# Side-chain swaps in a nanobody modelled against a PIN domain nuclease

The target is a PIN domain nuclease from Lentisphaerota.

Target sequence: MIILDTDICIELLRGNKQIIKKRSETEEPIGISFITVGELYYGAAKSVKPEYNTMLVEKFLLTALIFGSSCDSMKRFGQMKAELEKEGLRLADADLLVASIVQSASGTLVTGNTKHFSRIKALPVVNWLR

Starting nanobody, numbered sequentially along the chain: QVQLVESGGGLVQAGGSLRLACIASGRTFSDYEMAWFRQAPGKEREFVAAIDNLGDFTYYGESVKGRFTISRDNAKNTVYLQMNRLKPEDTAVYFCAAHGAGYMRGLGPKDFDFWGQGTQVTVSS

Structure prediction before any mutation:
């Protein structure tokens, strides 16, 4: 299972040929977290073309599996946050929510920010931008 | 990988109308957002109007809103600018521009990849 971070989704929606090629090589449906859905709609609402960009987001969402929260993913979120705090590390709650959802789905996170997520143990991460 | 050729410019009296056309050559015209910009002597290139790749959304510069209409015919690979109630201040070279449609693309000159040669519009008082 491959779950895309927001930055990858933005590049896909912008027509980045490398990212489109990477997706076309994936035979299964892609997943995204509900956090990413919210961030894409926020970007559309803030843009100079909010109605057009909202339409692009809605069309994209028809092609993806959307992962919400569960008791298992929220248990993982709490454990992950507590472990990072013991190590003196901080990640925003939104990033921890994305990471916990990916773990709960037994997935691999695709992101351009692999250094950011490398702080989380037992999270498979790949970078389609490099 | 798209070439743009404008036509329809010329001299017109204030209050008159003019219709510009821009014909695109190349593949997949329906993948491109199209725009019109204009540049008066000694001024920077100014956004006039834009239309998305399918023709569902249009955008206008404040100075032309209500007077100009952008449209497209994807079967003819053509974008149009209907200019009504022309003013001397509308005198400029009008450029057709294109970029691949996509998420959060802007409407400034730097946001467009392909440009026509321009067509002169002169509005006499």
């Amino acid at each position: 299972m491959i779950i895309l971070d927001t930055d990858i989704c933005i590049e896909l929606l912008r027509g980045n040929k490398q990212i489109i090629k990477k997706r076309s090589e994936t035979e299964e449906p892609i997943g995204i977290s509900f956090i990413t859905v919210g961030e894409l709609y926020y970007g559309a609402a803030k843009s100079v073309k909010p109605e057009y960009n909202t339409m692009l987001v809605e069309k994209f969402l028809l092609t993806a599996l959307i992962f919400g929260s569960s008791c298992d993913s929220m248990k993982r979120f709490g454990q992950m946050k507590a472990e990072l705090e013991k190590e003196g590390l901080r990640l925003a709650d939104a990033d921890l929510l994305v990471a916990s959802i990916v773990q709960s789905a037994s997935g691999t996170l695709v992101t351009g920010n692999t250094k950011h997520f490398s702080r989380i143990k037992a999270l498979p991460v790949v970078n389609w931008l490099r | 990988q798209v070439q743009l050729v404008e036509s329809g410019g010329g001299l017109v009296q204030a209050g008159g109308s003019l219709r510009l056309a821009c014909i695109a050559s190349g593949r997949t015209f329906s993948d491109y957002e199209m725009a019109w910009f204009r540049q008066a002597p000694g001024k920077e290139r100014e956004f006039v109007a834009a239309i998305d790749n399918l023709g569902d959304f249009t955008y206008y510069g404040e100075s032309v809103k209500g007077r100009f209409t952008i449209s497209r015919d994807n079967a003819k690979n053509t974008v149009y600018l209907q200019m009504n109630r022309l003013k001397p201040e509308d005198t400029a070279v009008y450029f057709c521009a294109a970029h691949g449609a996509g998420y959060m693309r802007g409407l400034g000159p730097k946001d467009f990849d392909f440009w026509g040669q321009g067509t002169q519009v002169t509005v006499s008082s």

All structures, and all verdicts on whether a swap strengthens, weakens or preserves binding, come from computation rather than measurement.

## CDR3 and its CDR2 neighbours

Step 1 makes R105S in CDR3, where the binder's Arg105 hydrogen-bonds to the backbone of target Arg14 and, through its own backbone, to target Lys49. The swap leaves a far weaker predicted binder than the start, with no reliable pose. Serine is probably too short to reach the Arg14 backbone.

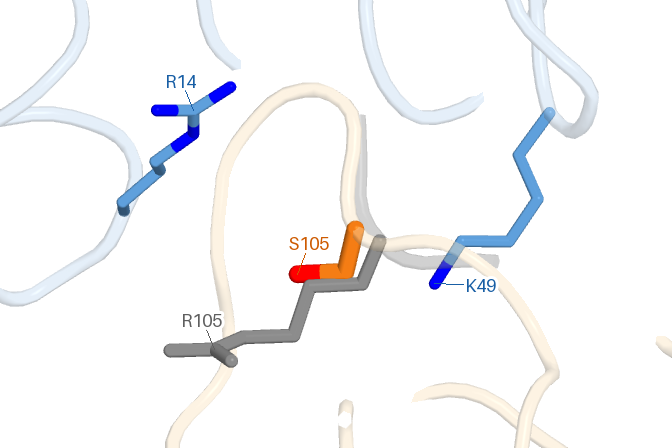
R105S beside target Arg14 and Lys49, with the old side chain in gray, the new one in orange and target residues in blue. The close-ups each come from a single predicted structure, whose polar contacts are dashed; the discussion ignores those that don't recur across predictions.

Step 2 combines N53V+Y59V+G102Y. Binder Asn53 grazes target Tyr52, Tyr59 rests against target Lys49, and Gly102 lies lightly against target Leu13, Arg14, Tyr52, Asn53 and Leu56. This variant is predicted to engage the target far less tightly than the starting design. Its placement is uncertain. Crowding at 102 and lost packing at 59 are both plausible, and the swaps cannot be separated.

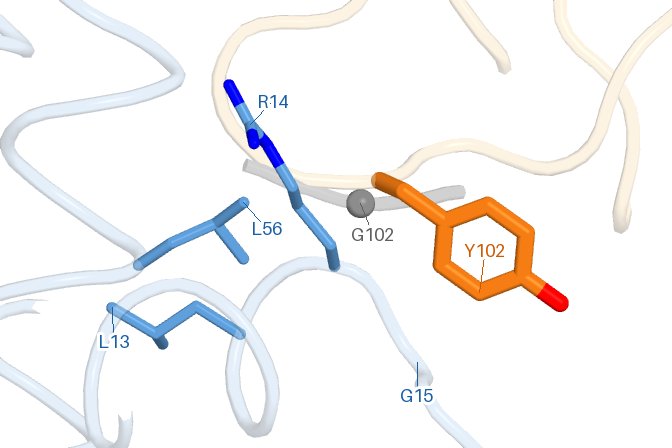
G102Y with target Leu13, Arg14, Gly15 and Leu56.

Step 3 tries F57Y+G102H+Y103I, again replacing Gly102. Binder Phe57 lies against target Glu51 and Tyr52. Binder Tyr103 nestles among target Ile10, Leu13, Leu40, Ala44, Asn53 and Val57; its backbone hydrogen-bonds to Leu13 and Arg14, and its hydroxyl to the backbone of Leu40 and Ala44. The set is a large predicted loss for binding. No dependable complex emerges. Isoleucine may fill this largely hydrophobic pocket poorly, though either other swap could contribute.

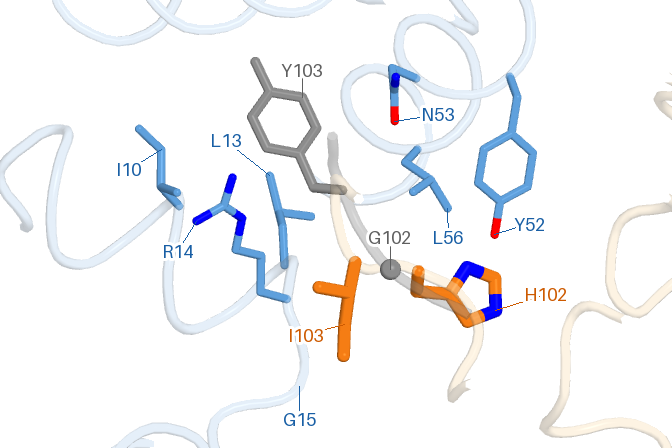
Y103I and G102H, laid onto the earlier design's pose, near target Ile10, Leu13, Arg14, Tyr52 and Leu56.

Step 4 applies F57I+G102V+Y103W to the same positions, replacing the ring against target Glu51 and Tyr52, the lightly touching glycine and the pocket tyrosine. The probable effect is a severe impairment. The binder finds no settled position, perhaps because valine and tryptophan together overfill the site or because position 57 loses its flat face.

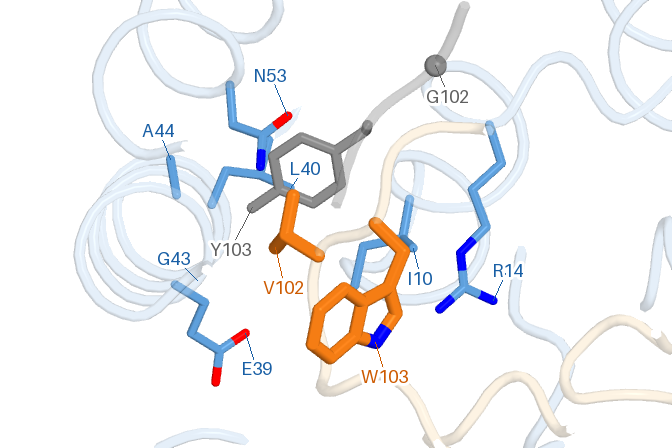
Y103W and G102V with target Ile10, Arg14, Leu40, Gly43 and Ala44.

## The CDR2 face and the pocket around position 103

Step 5 makes N53R, replacing the binder asparagine that only brushes target Tyr52. Relative to the best design so far, still the start, the swap reduces predicted binding. The arginine holds no lasting contact with the target. Binder Glu33 gains packing and a hydrogen bond with target Tyr52, but Arg105 loses its backbone bond to target Lys49, suggesting that the long side chain shifts its neighbours without contributing itself.

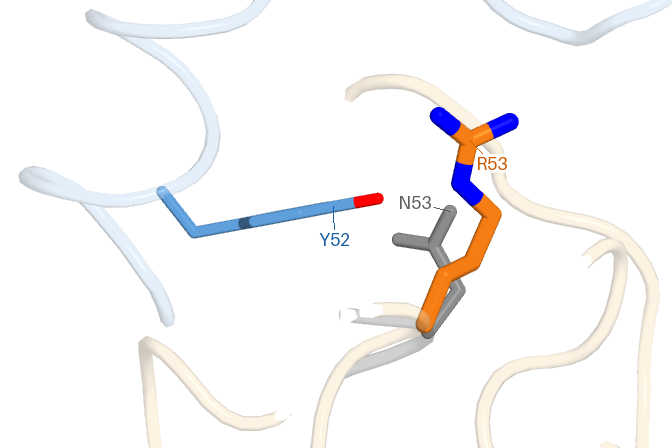
N53R beside target Tyr52.

Step 6 makes F57A, removing the binder ring that covers target Glu51 and Tyr52. This leaves a much weaker binder in the model, and one that cannot be placed with confidence. A methyl group presumably cannot replace the ring's broad packing surface.

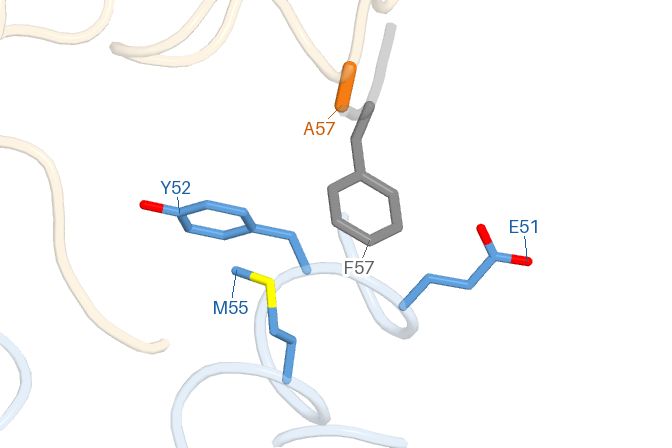
F57A with target Glu51, Tyr52 and Met55.

Step 7 makes Y103D at the binder residue enclosed by target Ile10, Leu13, Leu40 and Val57. The variant is expected to hold the target far less tightly than the best design so far. It has no convincing pose. Aspartate gives up the ring and brings a charge into nonpolar surroundings, where shedding water is likely to be costly.

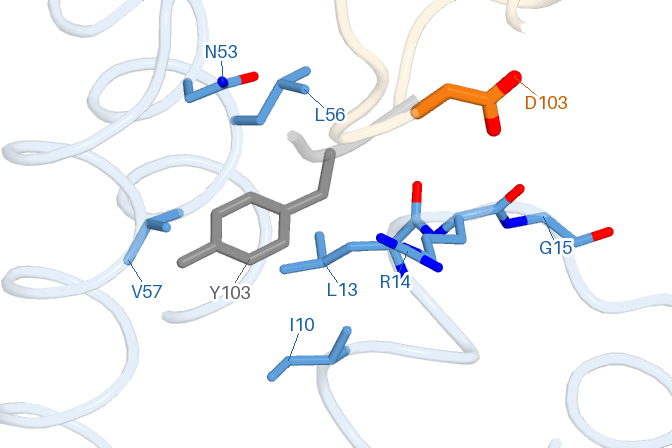
Y103D among target Ile10, Leu13, Arg14, Leu56 and Val57.

Step 8 makes Y59H, where the binder's tyrosine lies along target Lys49. The calculation marks this as a large loss for binding, and the binding mode is unresolved. The smaller, more polar histidine ring may cover the lysine's hydrocarbon stem less well.

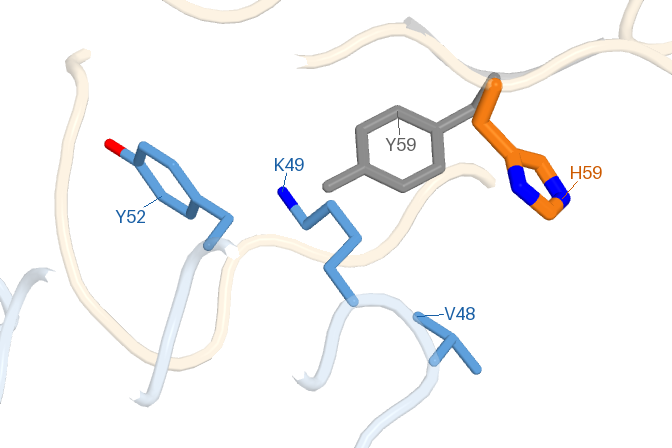
Y59H, laid onto the earlier design's pose, with target Val48, Lys49 and Tyr52.

## The CDR3 tip and surrounding positions

Step 9 makes M104L. Binder Met104 sits against target Gly43 and hydrogen-bonds through its backbone to target Asn53. The swap is a probable improvement and is carried forward. Leu104 keeps both interactions and adds a backbone hydrogen bond to target Arg14. Leucine is similarly hydrophobic but less flexible than methionine, so it may steady the loop.

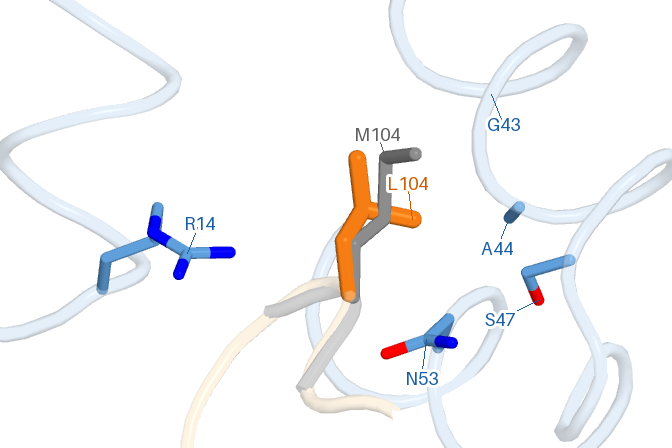
M104L with target Arg14, Gly43, Ala44, Ser47 and Asn53.

Step 10 adds D56I+H99Q+Y103F. Binder Asp56 has no persistent target contact, His99 skims target Lys49, and Tyr103 fills its pocket with the hydroxyl bonded to the target's Leu40 backbone. Together the swaps improve predicted binding over the M104L design, and all are kept.

Phe103 gives up the hydroxyl bond and the packing on target Leu40 and Ala44, but now leans on Arg14 and Leu56, retaining its other packing and its backbone bonds. Ile56 just reaches target Met55, Gln99 still skims Lys49, and binder Tyr59 gains a hydrogen bond to target Glu51. The hydroxyl at 103 thus appears dispensable in this setting, although no single swap can take the credit.

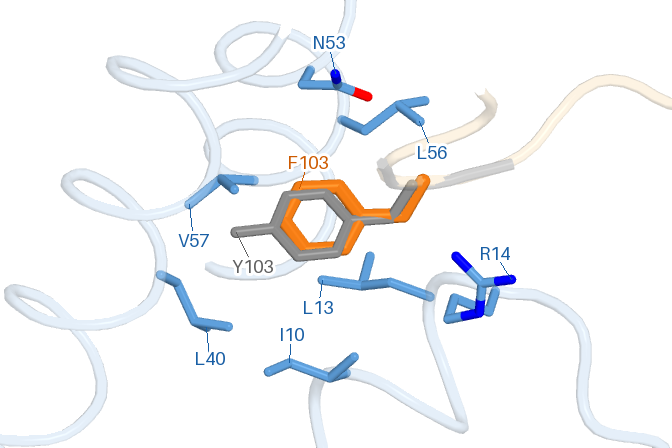
Y103F among target Ile10, Leu13, Arg14, Leu40, Asn53, Leu56 and Val57.

Step 11 tries E33R+A101I+L104R. Binder Glu33, in CDR1, packs and forms a salt bridge with target Lys49, Ala101 grazes target Tyr52, and the Leu104 backbone bonds to target Asn53. The set leaves a far weaker predicted binder than the step 10 design, with no trustworthy pose. Arginine at 33 would turn attraction to Lys49 into repulsion, but added bulk at 101 or charge at 104 could also be responsible.

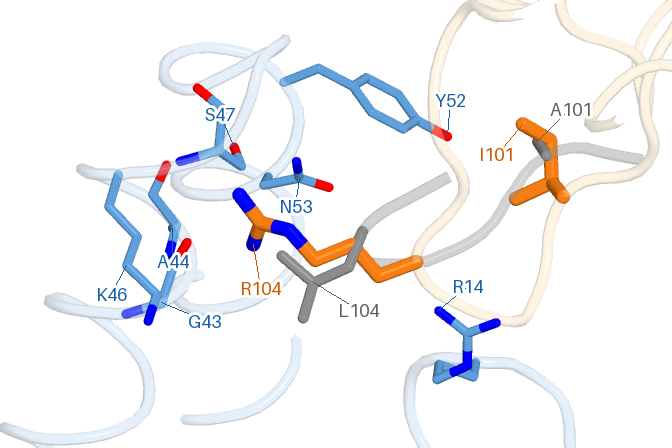
L104R and A101I, laid onto the earlier design's pose, near target Arg14, Gly43, Lys46, Tyr52 and Asn53.

## Contacts along the target's Val48 to Met55 stretch

Step 12 combines L54D+Y59P+Q99L. Binder Leu54 rests on target Met55, and Gln99 lightly touches target Lys49. Binder Tyr59 packs against that lysine while hydrogen-bonding to target Glu51 and the Tyr52 backbone. The variant is modelled to engage the target much less tightly than the best design so far, and its position is undetermined. Proline cannot supply the tyrosine's ring or hydroxyl, and aspartate is a poor partner for methionine; either could explain the result.

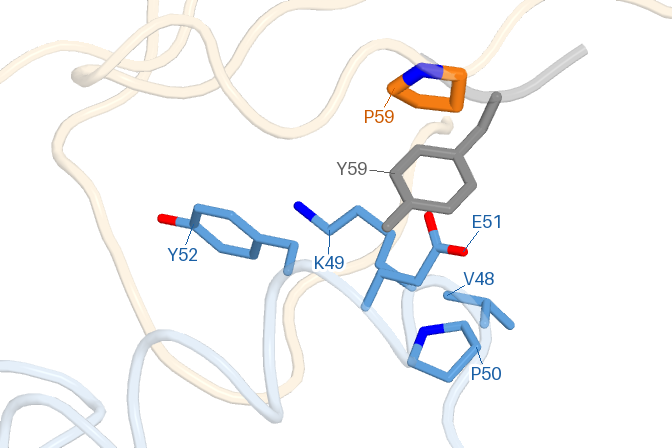
Y59P with target Val48, Lys49, Pro50, Glu51 and Tyr52.

Step 13 tries Y59W+G102A+G106A. Besides Tyr59, with its links to target Lys49, Glu51 and Tyr52, it replaces two binder glycines: Gly102, close to target Leu13, Tyr52, Asn53 and Leu56, and Gly106, close to target Val48 and Lys49. The combination is a predicted loss for binding.

Trp59 packs against target Lys49 and Tyr52 but lacks the tyrosine's hydrogen bonds, Ala102 meets target Arg14, and Ala106 brushes target Val48. Elsewhere, binder Glu33 stops packing on Lys49, Phe103 loses target Ile10, and binder Asn53 loses a hydrogen bond that the best design so far makes to Tyr52. The added bulk may nudge the binder out of its close fit.

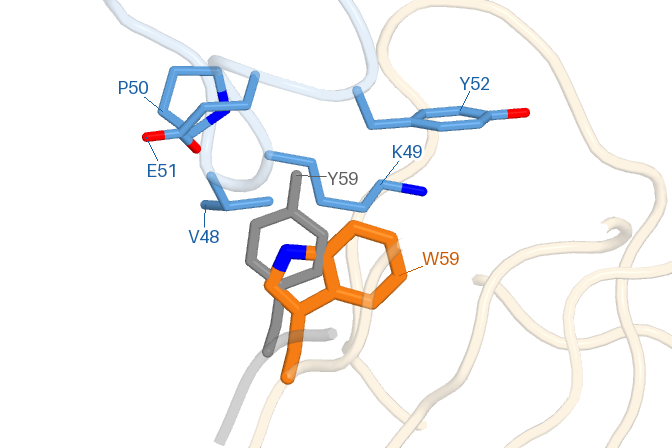
Y59W with target Val48, Lys49, Pro50, Glu51 and Tyr52.

## Side chains supporting the CDR2 and CDR3 loops

Step 14 makes L104G at a binder residue whose steady contact is now a backbone hydrogen bond to target Asn53. The probable result is a major impairment. Glycine retains that bond, and binder Phe103 gains packing on target Gly43 and Ala44 while losing Arg14. Binder Tyr59 also loses its bond to target Glu51. The contacts alone hardly explain so large a drop; glycine may leave the loop too flexible.

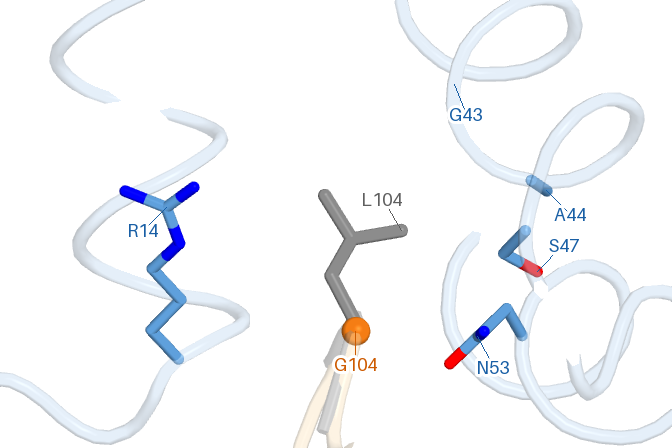
L104G with target Arg14, Gly43, Ala44, Ser47 and Asn53.

Step 15 makes F57S, where the binder's ring now spans target Glu51, Tyr52 and Met55. Relative to the best design so far, the swap sharply reduces predicted binding. Serine only glances off Tyr52, and binder Tyr59 loses its hydrogen bonds to Glu51 and the Tyr52 backbone. Together with F57A, this suggests that the ring supplies essential packing, and it may also position Tyr59.

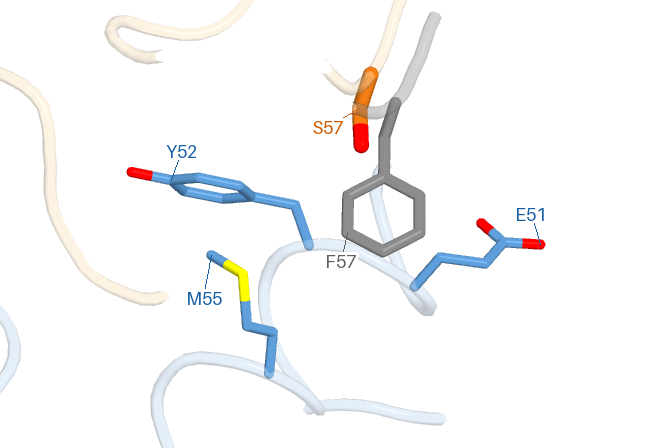
F57S with target Glu51, Tyr52 and Met55.

Step 16 makes A101V at the binder alanine that grazes target Tyr52. It leaves a weaker predicted binder and is not kept. Valine touches Tyr52 just as lightly, while hydrogen bonds disappear between binder Asn53 and Tyr52, the Phe103 backbone and target Arg14, and Arg105 and the Arg14 backbone. The branched side chain probably distorts the loop without adding useful surface.

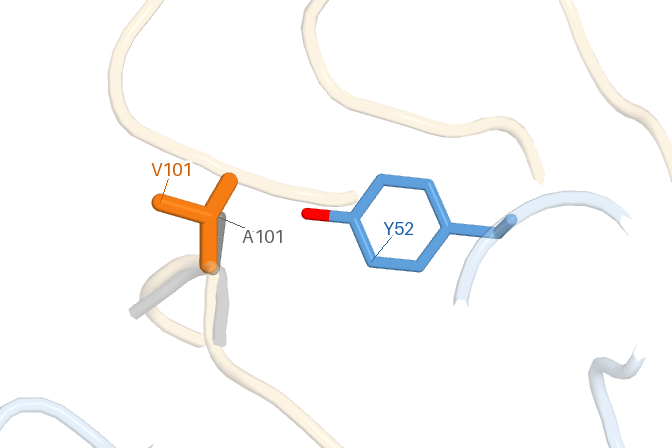
A101V beside target Tyr52.

## What the target wants from a binder

The best design overall is that of step 10, carrying D56I+H99Q+Y103F+M104L. It is predicted to bind far better than the start, through a confidently modelled interface.

Final nanobody: QVQLVESGGGLVQAGGSLRLACIASGRTFSDYEMAWFRQAPGKEREFVAAIDNLGIFTYYGESVKGRFTISRDNAKNTVYLQMNRLKPEDTAVYFCAAQGAGFLRGLGPKDFDFWGQGTQVTVSS

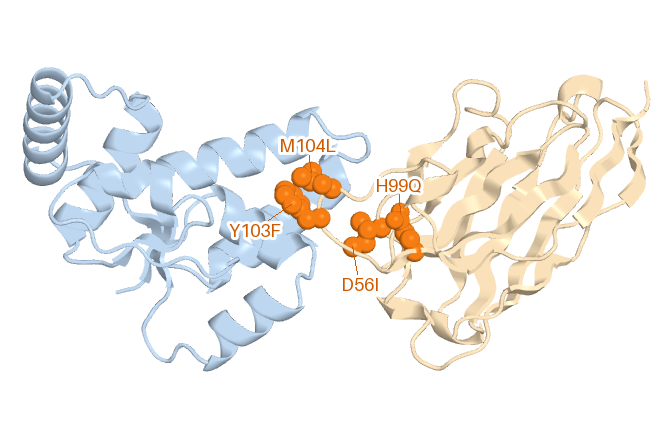
The whole final complex, with the target in pale blue, the binder in pale orange and side chains that differ from the start as orange spheres.

In CDR3, the predictions favor phenylalanine or tyrosine at 103, seated among target Ile10, Leu13, Asn53 and Val57 and tied by backbone bonds to Leu13 and Arg14. They favor leucine over methionine at 104, and arginine at 105 to reach the Arg14 backbone despite the nearby like charge.

On the target's Val48 to Met55 stretch, they favor a large ring at binder position 57 against Glu51, Tyr52 and Met55, and tyrosine at 59 to pack on Lys49 while hydrogen-bonding to Glu51 and Tyr52. The modelled interface also uses Glu33 for a salt bridge with target Lys49, Asp52 and Asn53 against target Tyr52, Leu54 against target Met55, and Leu107 against target Val48 and Lys49, although most of these were never changed alone.

The predictions disfavor small side chains at binder positions 57, 104 and 105, aspartate at 103, histidine at 59, arginine at 53 and valine at 101. Enlarging Gly102 or Gly106 and reversing the charge at 33 also look unpromising, but that evidence comes only from combined swaps.